# Side-chain changes in a nanobody against a Bursaphelenchus ubiquitin-like domain

The surface that this nanobody covers combines a stretch of β-strand, a neighbouring helix and nearby loops. It belongs to a ubiquitin-like domain-containing protein from the nematode Bursaphelenchus, and the sequence used may be just one domain of that protein. All structures and binding effects described here come from computation, and none has been measured.

Target sequence: MKLLTPESLWNQQEHLEPTVKVPLYLRLPTDDIIRFSLFENQTIRPIYDVMTHQGLSLLDHKLLLQNPHCELEISRSTANMTLYELNIRPNEVIHVIRC

Starting nanobody: QVQLQESGGGLVAAGGSLRLSCAASGNTYSIDAMGWYRQAPGKERELVASITSGGSTKYADSVKGRFTISRDNAKNTVYLAMASLKPEDTAVYYCAAGLLIESSRGPIPYLHPQYWGQGTQVTVSS

Modelled complex:
Amino acid sequence: MKLLTPESLWNQQEHLEPTVKVPLYLRLPTDDIIRFSLFENQTIRPIYDVMTHQGLSLLDHKLLLQNPHCELEISRSTANMTLYELNIRPNEVIHVIRC
Amino acid sequence: QVQLQESGGGLVAAGGSLRLSCAASGNTYSIDAMGWYRQAPGKERELVASITSGGSTKYADSVKGRFTISRDNAKNTVYLAMASLKPEDTAVYYCAAGLLIESSRGPIPYLHPQYWGQGTQVTVSS
């Protein structure tokens, strides 16, 4: 465990003790479904990484969230939002839609 | 936010052994699996072995019975013990870490690399 500092305390929350592991489904435009899990205090950037690995252009797609139903633009800003901030619930189906 | 550092590569005679190590640092709680890939000159990078945080392992057919992947969770370190090395094993070996992913095409989870090491050269002389 690192010695505690103000930055270390913040990093300790993010680094050491994720509180909820959130399984999610990513439905691709092909209707293929990709399942993986992130902790609620993780950002959604891994979702964008998975999209790219599946051959999808981030520039040509958006995410459709369920709670509430809304389209999420794909950007550096939204990549830094956490699952908690976006209210992504366990087993949520996030749709990848074409722009 | 995750850095991977490989070590243990080198030159070895055919039939010999090497042990690669990869230490992860940074935000390591976000890693579901780690593994080793390799890339020989003129070939595509291929998975050699992977291990989940729960200890489940996978191996390429070409290395089964000769290579063993293992993990020390306390040190966030993964190892690749390579035995009975062949000239065909010559490659740059890369440590990878990331998510476990399951697709609708198959129920067997697989490593989706998010982080890569710089690579370590393994050269097996005949």

Residues are numbered sequentially along each chain, without an antibody numbering scheme. In the starting model, the binder's CDR3 loop follows the target strand, where E102 and S104 form backbone hydrogen bonds with target R35 and I33. Binder L99 rests against target F36 and L38, I101 against I34, F36 and V50, and H112 against V50 and H53 of the helix. From CDR1, Y29 touches target P18 and F39.

Every mutation is in the binder, and each variant is built on and compared with the current lead, initially the starting nanobody.

## Y29I + L100F + I101Y + S104M

Y29I + L100F + I101Y + S104M is predicted to diminish binding greatly, and the starting design remains the current lead. The variant cannot be placed reliably on the target. It removes the ring that meets target P18 and F39, enlarges the residue against I34, F36 and V50, and replaces the serine hydrogen-bonded to I33. L100 only grazes target R35 and F36. The loss cannot be assigned to any one mutation.

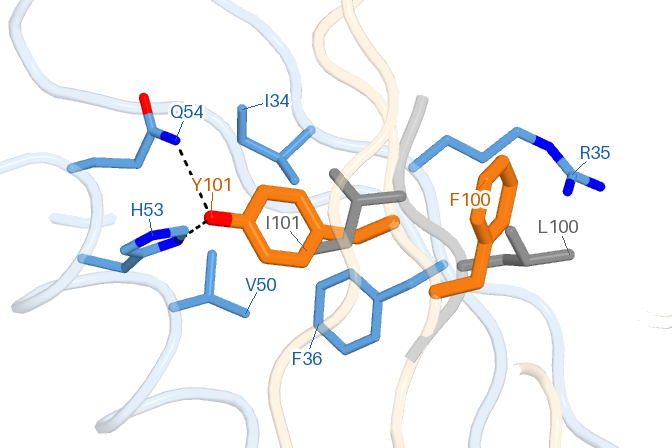
I101Y and L100F near target I34, R35, F36 and V50, with old side chains in gray, new ones in orange and target residues in blue. Dashes in these pictures mark polar contacts in a single prediction; only those that persist from model to model count as bonds in the text.

## I101L

Predicted affinity rises with I101L, which becomes the current lead. Leucine touches the same nonpolar target residues as isoleucine: I34, F36 and V50. The two side chains are equal in size, but leucine branches one carbon farther from the backbone. That shape may fit better between strand and helix, although the unchanged partners do not establish this.

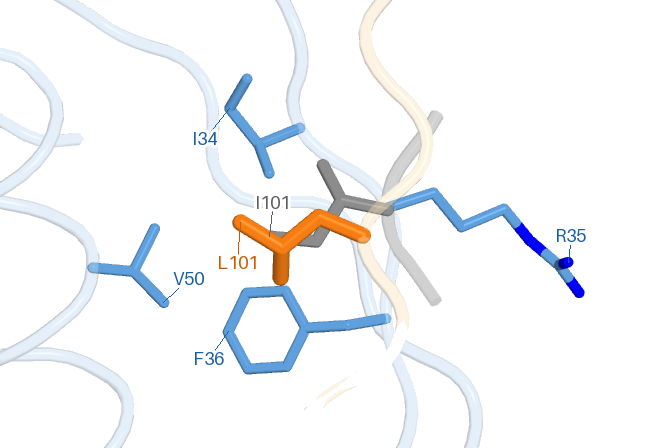
I101L beside target I34, R35, F36 and V50.

## G26R + N27H + Y29V + S103G

The calculation strongly disfavors G26R + N27H + Y29V + S103G, so the current lead stands. No dependable binding arrangement emerges. In the lead, G26 and N27 have no consistent partner and S103 only brushes target I33 and I34, whereas Y29 lies against F39 and Q42. Losing that ring is a plausible cause, but a flexible glycine within the strand-pairing segment could also contribute.

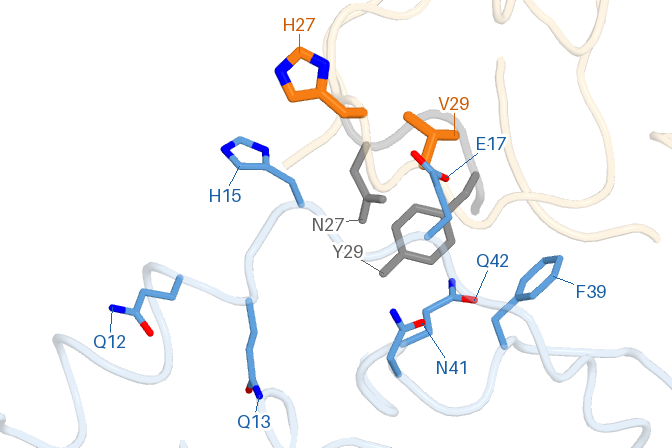
Y29V and N27H near target Q13, E17, F39 and Q42.

## S30I

S30I is predicted to boost binding and is carried forward. Serine at this CDR1 position scarcely reaches target Q42, while isoleucine settles against it. Although glutamine has a polar tip, its methylene groups offer a surface that a larger nonpolar side chain can cover, which may account for the gain.

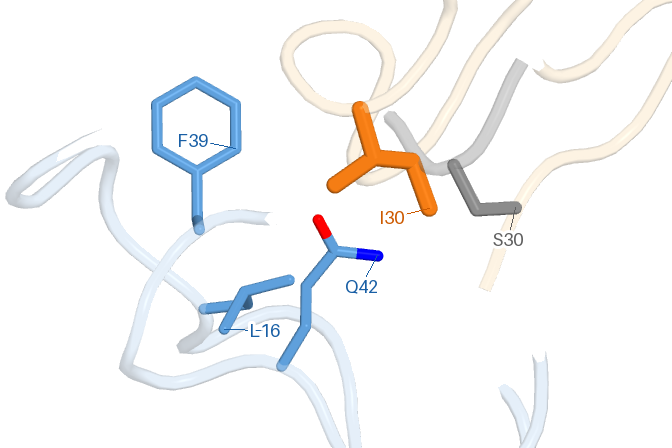
S30I with target L16, F39 and Q42.

## Y29R + L99V + L100V + S103I

Predicted affinity falls steeply with Y29R + L99V + L100V + S103I, and the variant is set aside. Its position on the target is uncertain. Arginine puts a charge where Y29 meets target P18 and F39, and valine shortens the L99 side chain that reaches F36. Positions 100 and 103 have only marginal contacts in the lead. Weaker nonpolar packing is a reasonable inference, though the mutations are not separated.

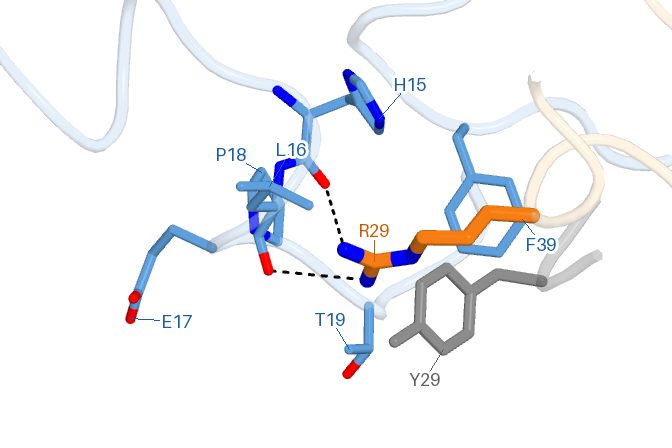
Y29R near target E17, P18 and F39.

## A33I

A33I is expected to hurt binding badly and is not kept. Neither alanine nor isoleucine at this CDR1 position makes lasting contact with the target, so the contacts do not explain the result. The bulkier residue might disturb the nanobody's own packing and the way it presents its loops.

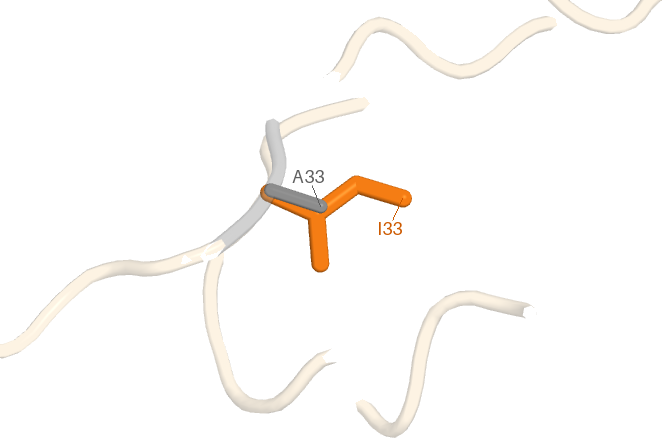
A33I in the binder, with no target residue close enough to be drawn.

## L101F

L101F is predicted to be severely damaging, so leucine stays. Phenylalanine still touches target I34, F36 and V50, but the contacts around it rearrange. Binder L99 leaves F36 for P46, H112 leaves H53 for D49, and Q114 also meets P46. The ring is probably too bulky for this space and displaces its neighbours, whose new contacts do not appear to compensate.

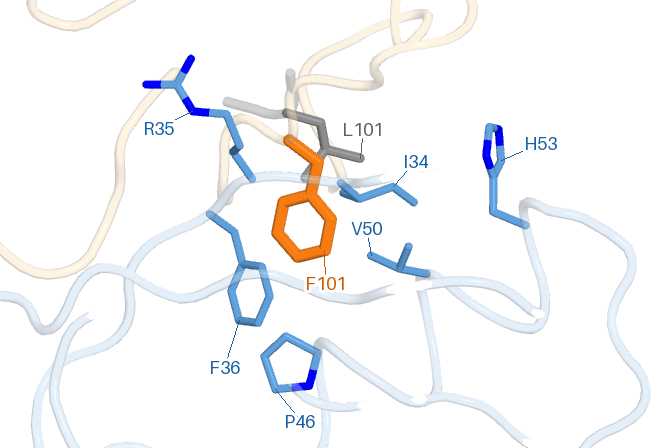
L101F among target I34, F36, P46, V50 and H53.

## N27E

N27E is predicted to be tolerated, with essentially no change in binding, and the current lead is retained. Asparagine only skims target E14, and glutamate has no regular partner, as might be expected at the rim of an interface. A hydrogen bond from binder Y110 to target Q54 also disappears, which suggests that this bond alone is not decisive.

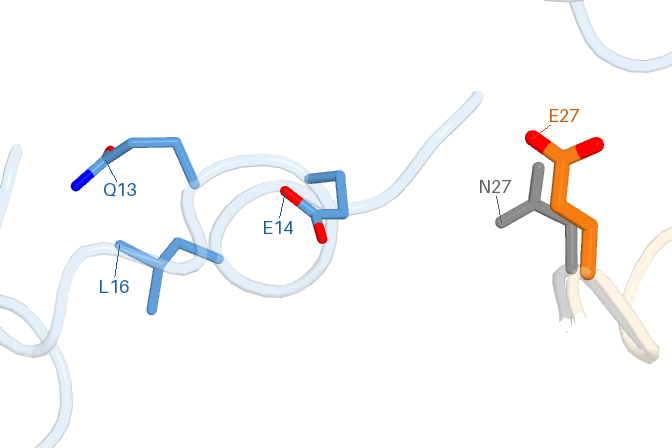
N27E near target Q13, E14 and L16.

## I30K

With I30K, predicted affinity drops sharply, and isoleucine is kept. Lysine still lies against target Q42, but the binder shifts on the target and the Y110 bond to Q54 is lost. A long, flexible, charged side chain seems a poor substitute for a compact nonpolar one here, particularly as it gains no salt bridge.

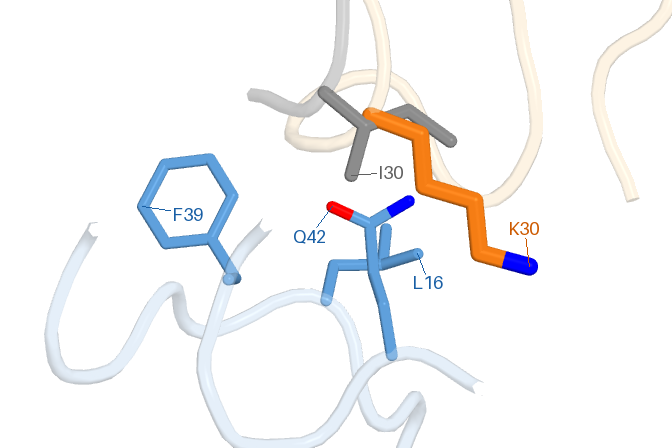
I30K beside target L16, F39 and Q42.

## T28I + I30S + L99D + H112N

T28I + I30S + L99D + H112N is heavily disfavored by the calculation and is discarded. The modelling finds no trustworthy placement for it. T28 has no steady partner in the lead, but I30S reverses the earlier gain at target Q42, L99D puts a negative charge where leucine meets F36, and H112N removes the ring against H53. Any of these could contribute to the loss.

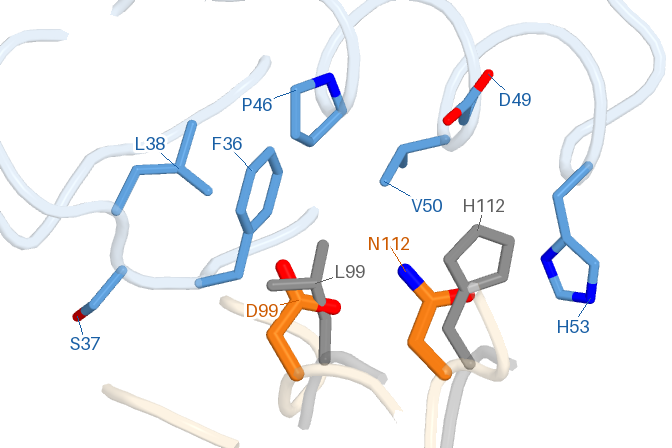
H112N and L99D near target F36, L38, V50 and H53, with the variant laid onto the earlier design's pose.

## G26S

G26S is predicted to diminish binding, and glycine remains. Neither residue engages the target consistently, yet binder I30 loses its contact with target Q42, and Y110 its bond to Q54. Glycine can adopt backbone angles that are costly for other residues, so serine may reshape CDR1 enough to pull I30 away.

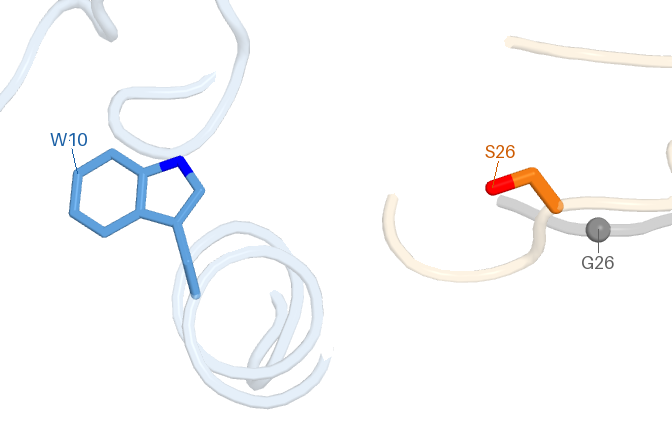
G26S with target W10.

## L101V

L101V is expected to hurt binding, leaving the current lead unchanged. Where leucine sits firmly against target I34, F36 and V50, the shorter valine only brushes I34, R35 and F36 and no longer reaches V50. Together with the isoleucine and phenylalanine results, this suggests a site selective for both size and shape.

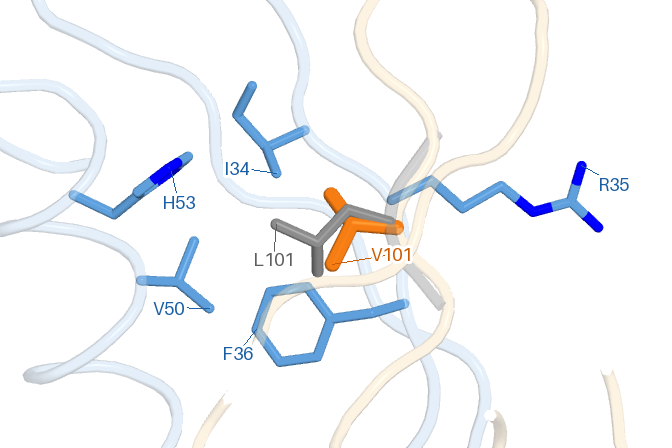
L101V near target I34, R35, F36 and V50.

## D32Y

D32Y is predicted to cause a large loss of affinity and is not adopted. Binder D32, in CDR1, forms a salt bridge with target K21. Tyrosine instead lies against K21, S37 and F39 and hydrogen-bonds to the S37 backbone, while the binder moves and the Y110 bond to Q54 breaks. The broader contact apparently cannot repay the lost charge pairing and the displacement.

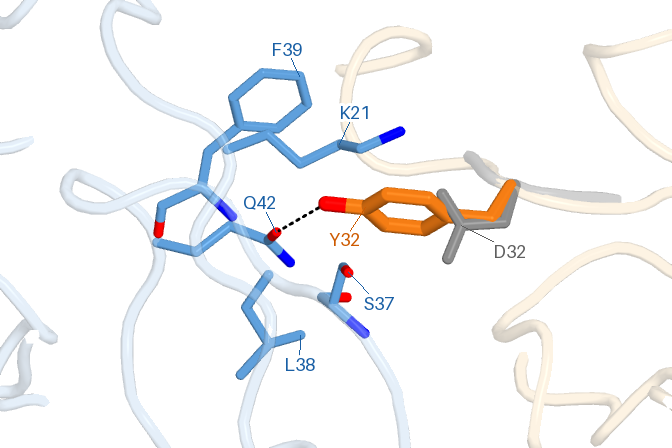
D32Y beside target K21, S37 and F39.

## L99Y

The calculation weighs heavily against L99Y, so the current lead keeps its leucine. L99 rests against target F36, whereas tyrosine contacts L38 and P46 and hydrogen-bonds to Q42. The larger side chain seems unable to occupy the same place, and its new polar interaction is probably a poor exchange for covering F36.

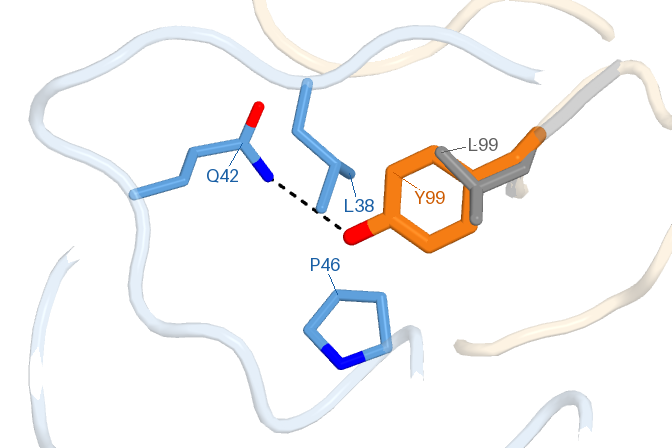
L99Y near target L38, Q42 and P46, with the old binder laid onto the new pose.

## R105L

Predicted affinity falls with R105L, and arginine is retained. R105, in CDR3, both lies against target D32 and forms a salt bridge with it. Leucine preserves the contact but cannot pair with the carboxylate, suggesting that charge is the useful feature at this end of the strand.

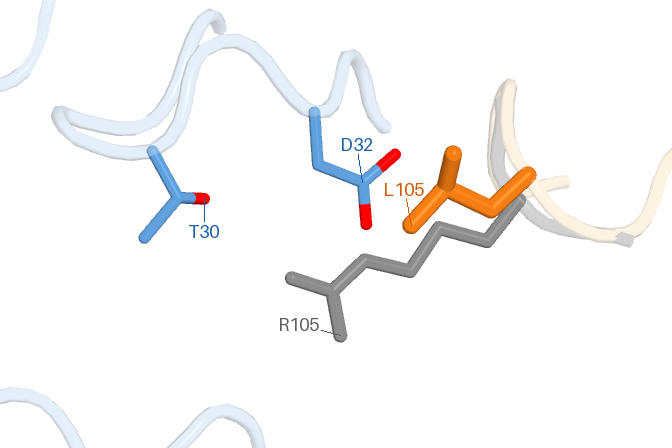
R105L with target T30 and D32.

## I30Q

I30Q is disfavored by the calculation and is not carried forward. Glutamine remains against target Q42 but gains no hydrogen bond to it. The predicted loss is smaller than with lysine. Since serine also fares worse than isoleucine, the position appears to prefer nonpolar bulk to a polar or charged group.

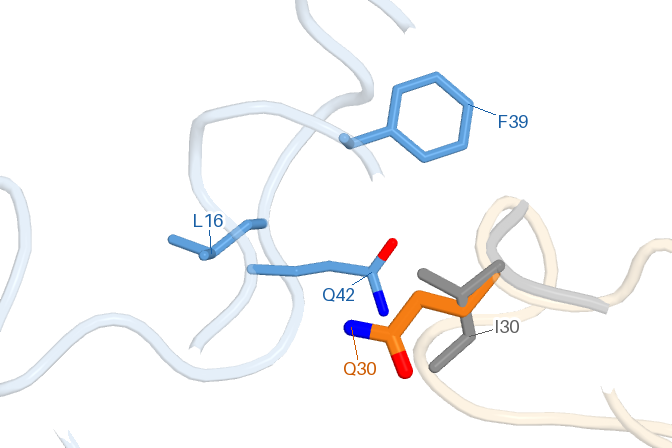
I30Q beside target L16, F39 and Q42.

## S104Q

S104Q is predicted to weaken binding, so serine stays. Glutamine keeps the backbone pairing and the contact with target I33, but loses the additional hydrogen bond from the side chain to the I33 backbone. Serine's hydroxyl sits close to its own main chain, and the longer glutamine presumably cannot reproduce that geometry.

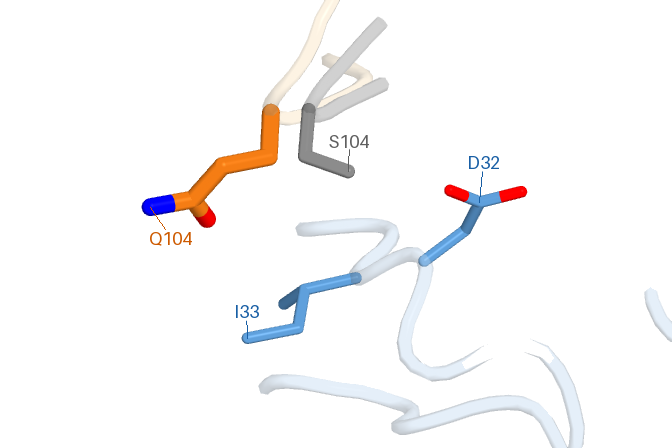
S104Q with target D32 and I33.

## S53N + I108G + L111M + H112L

S53N + I108G + L111M + H112L is predicted to be advantageous and becomes the current lead. Binder position 53 in CDR2 and positions 108 and 111 in CDR3 make no sustained target contact before or after. H112 touches only target H53, whereas L112 spans D49, V50 and H53. Binder Y110 also comes to rest against H53, and Q114 gains a hydrogen bond to D49. Fuller coverage of the helix is a plausible explanation, but H112L is not tested alone, and the other mutations may help by adjusting loop shape.

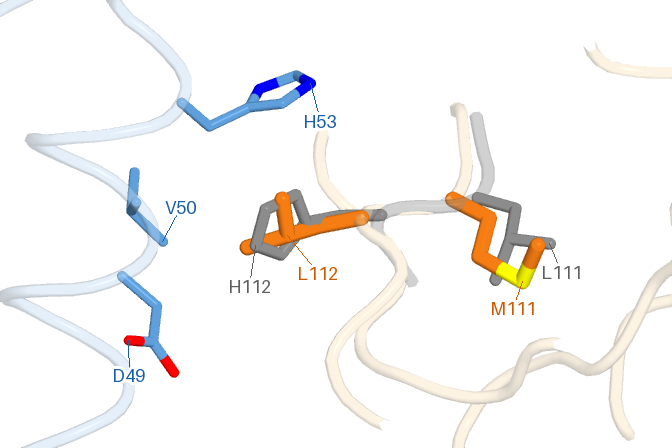
H112L and L111M near target D49, V50 and H53.

## The resulting design

The best design overall carries S30I + S53N + I101L + I108G + L111M + H112L. It is predicted to bind far better than the starting nanobody, and its interface is modelled with confidence.

Final nanobody: QVQLQESGGGLVAAGGSLRLSCAASGNTYIIDAMGWYRQAPGKERELVASITNGGSTKYADSVKGRFTISRDNAKNTVYLAMASLKPEDTAVYYCAAGLLLESSRGPGPYMLPQYWGQGTQVTVSS

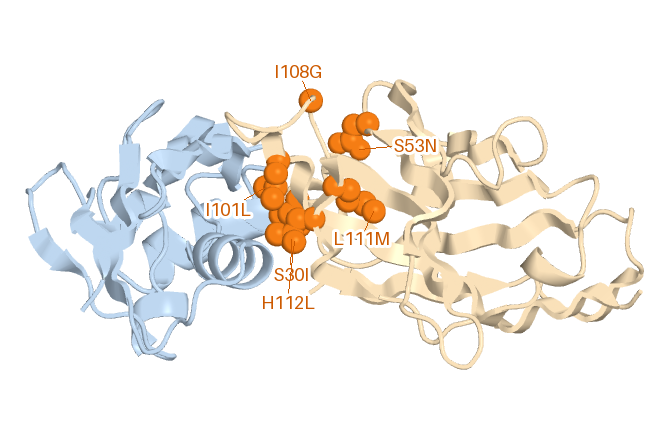
The final complex, with the target in pale blue, the binder in pale orange and side chains that differ from the start as orange spheres.

## What this target wants from a binder

The predictions favor medium-sized aliphatic side chains over the nonpolar centre of the site. Leucine at binder position 101 fits target I34, F36 and V50, and leucine at 99 covers F36 and L38. In CDR1, isoleucine is the preferred residue tried at 30, against target Q42. Y29 lies against target E17 and F39 in the final model, and every variant replacing it fares much worse, although each carries other mutations too.

Around this centre, the models favor precise polar pairing. Binder E102 and S104 bond to the target backbone at R35 and I33, with the serine hydroxyl adding its own bond. Salt bridges join binder D32 to target K21, binder R105 to target D32, and binder E102 to target R35, though E102 is never varied. On the helix, L112 covers D49, V50 and H53, supported by hydrogen bonds from Y110 to Q54 and Q114 to D49, but their separate contributions are unresolved.

The calculations argue against aromatic rings at binder positions 99 and 101, a shorter side chain at 101, polar or charged residues at 30, a long side chain at 104, and removing the charge at 32 or 105. They also favor keeping binder G26 and A33 small, even though neither steadily touches the target.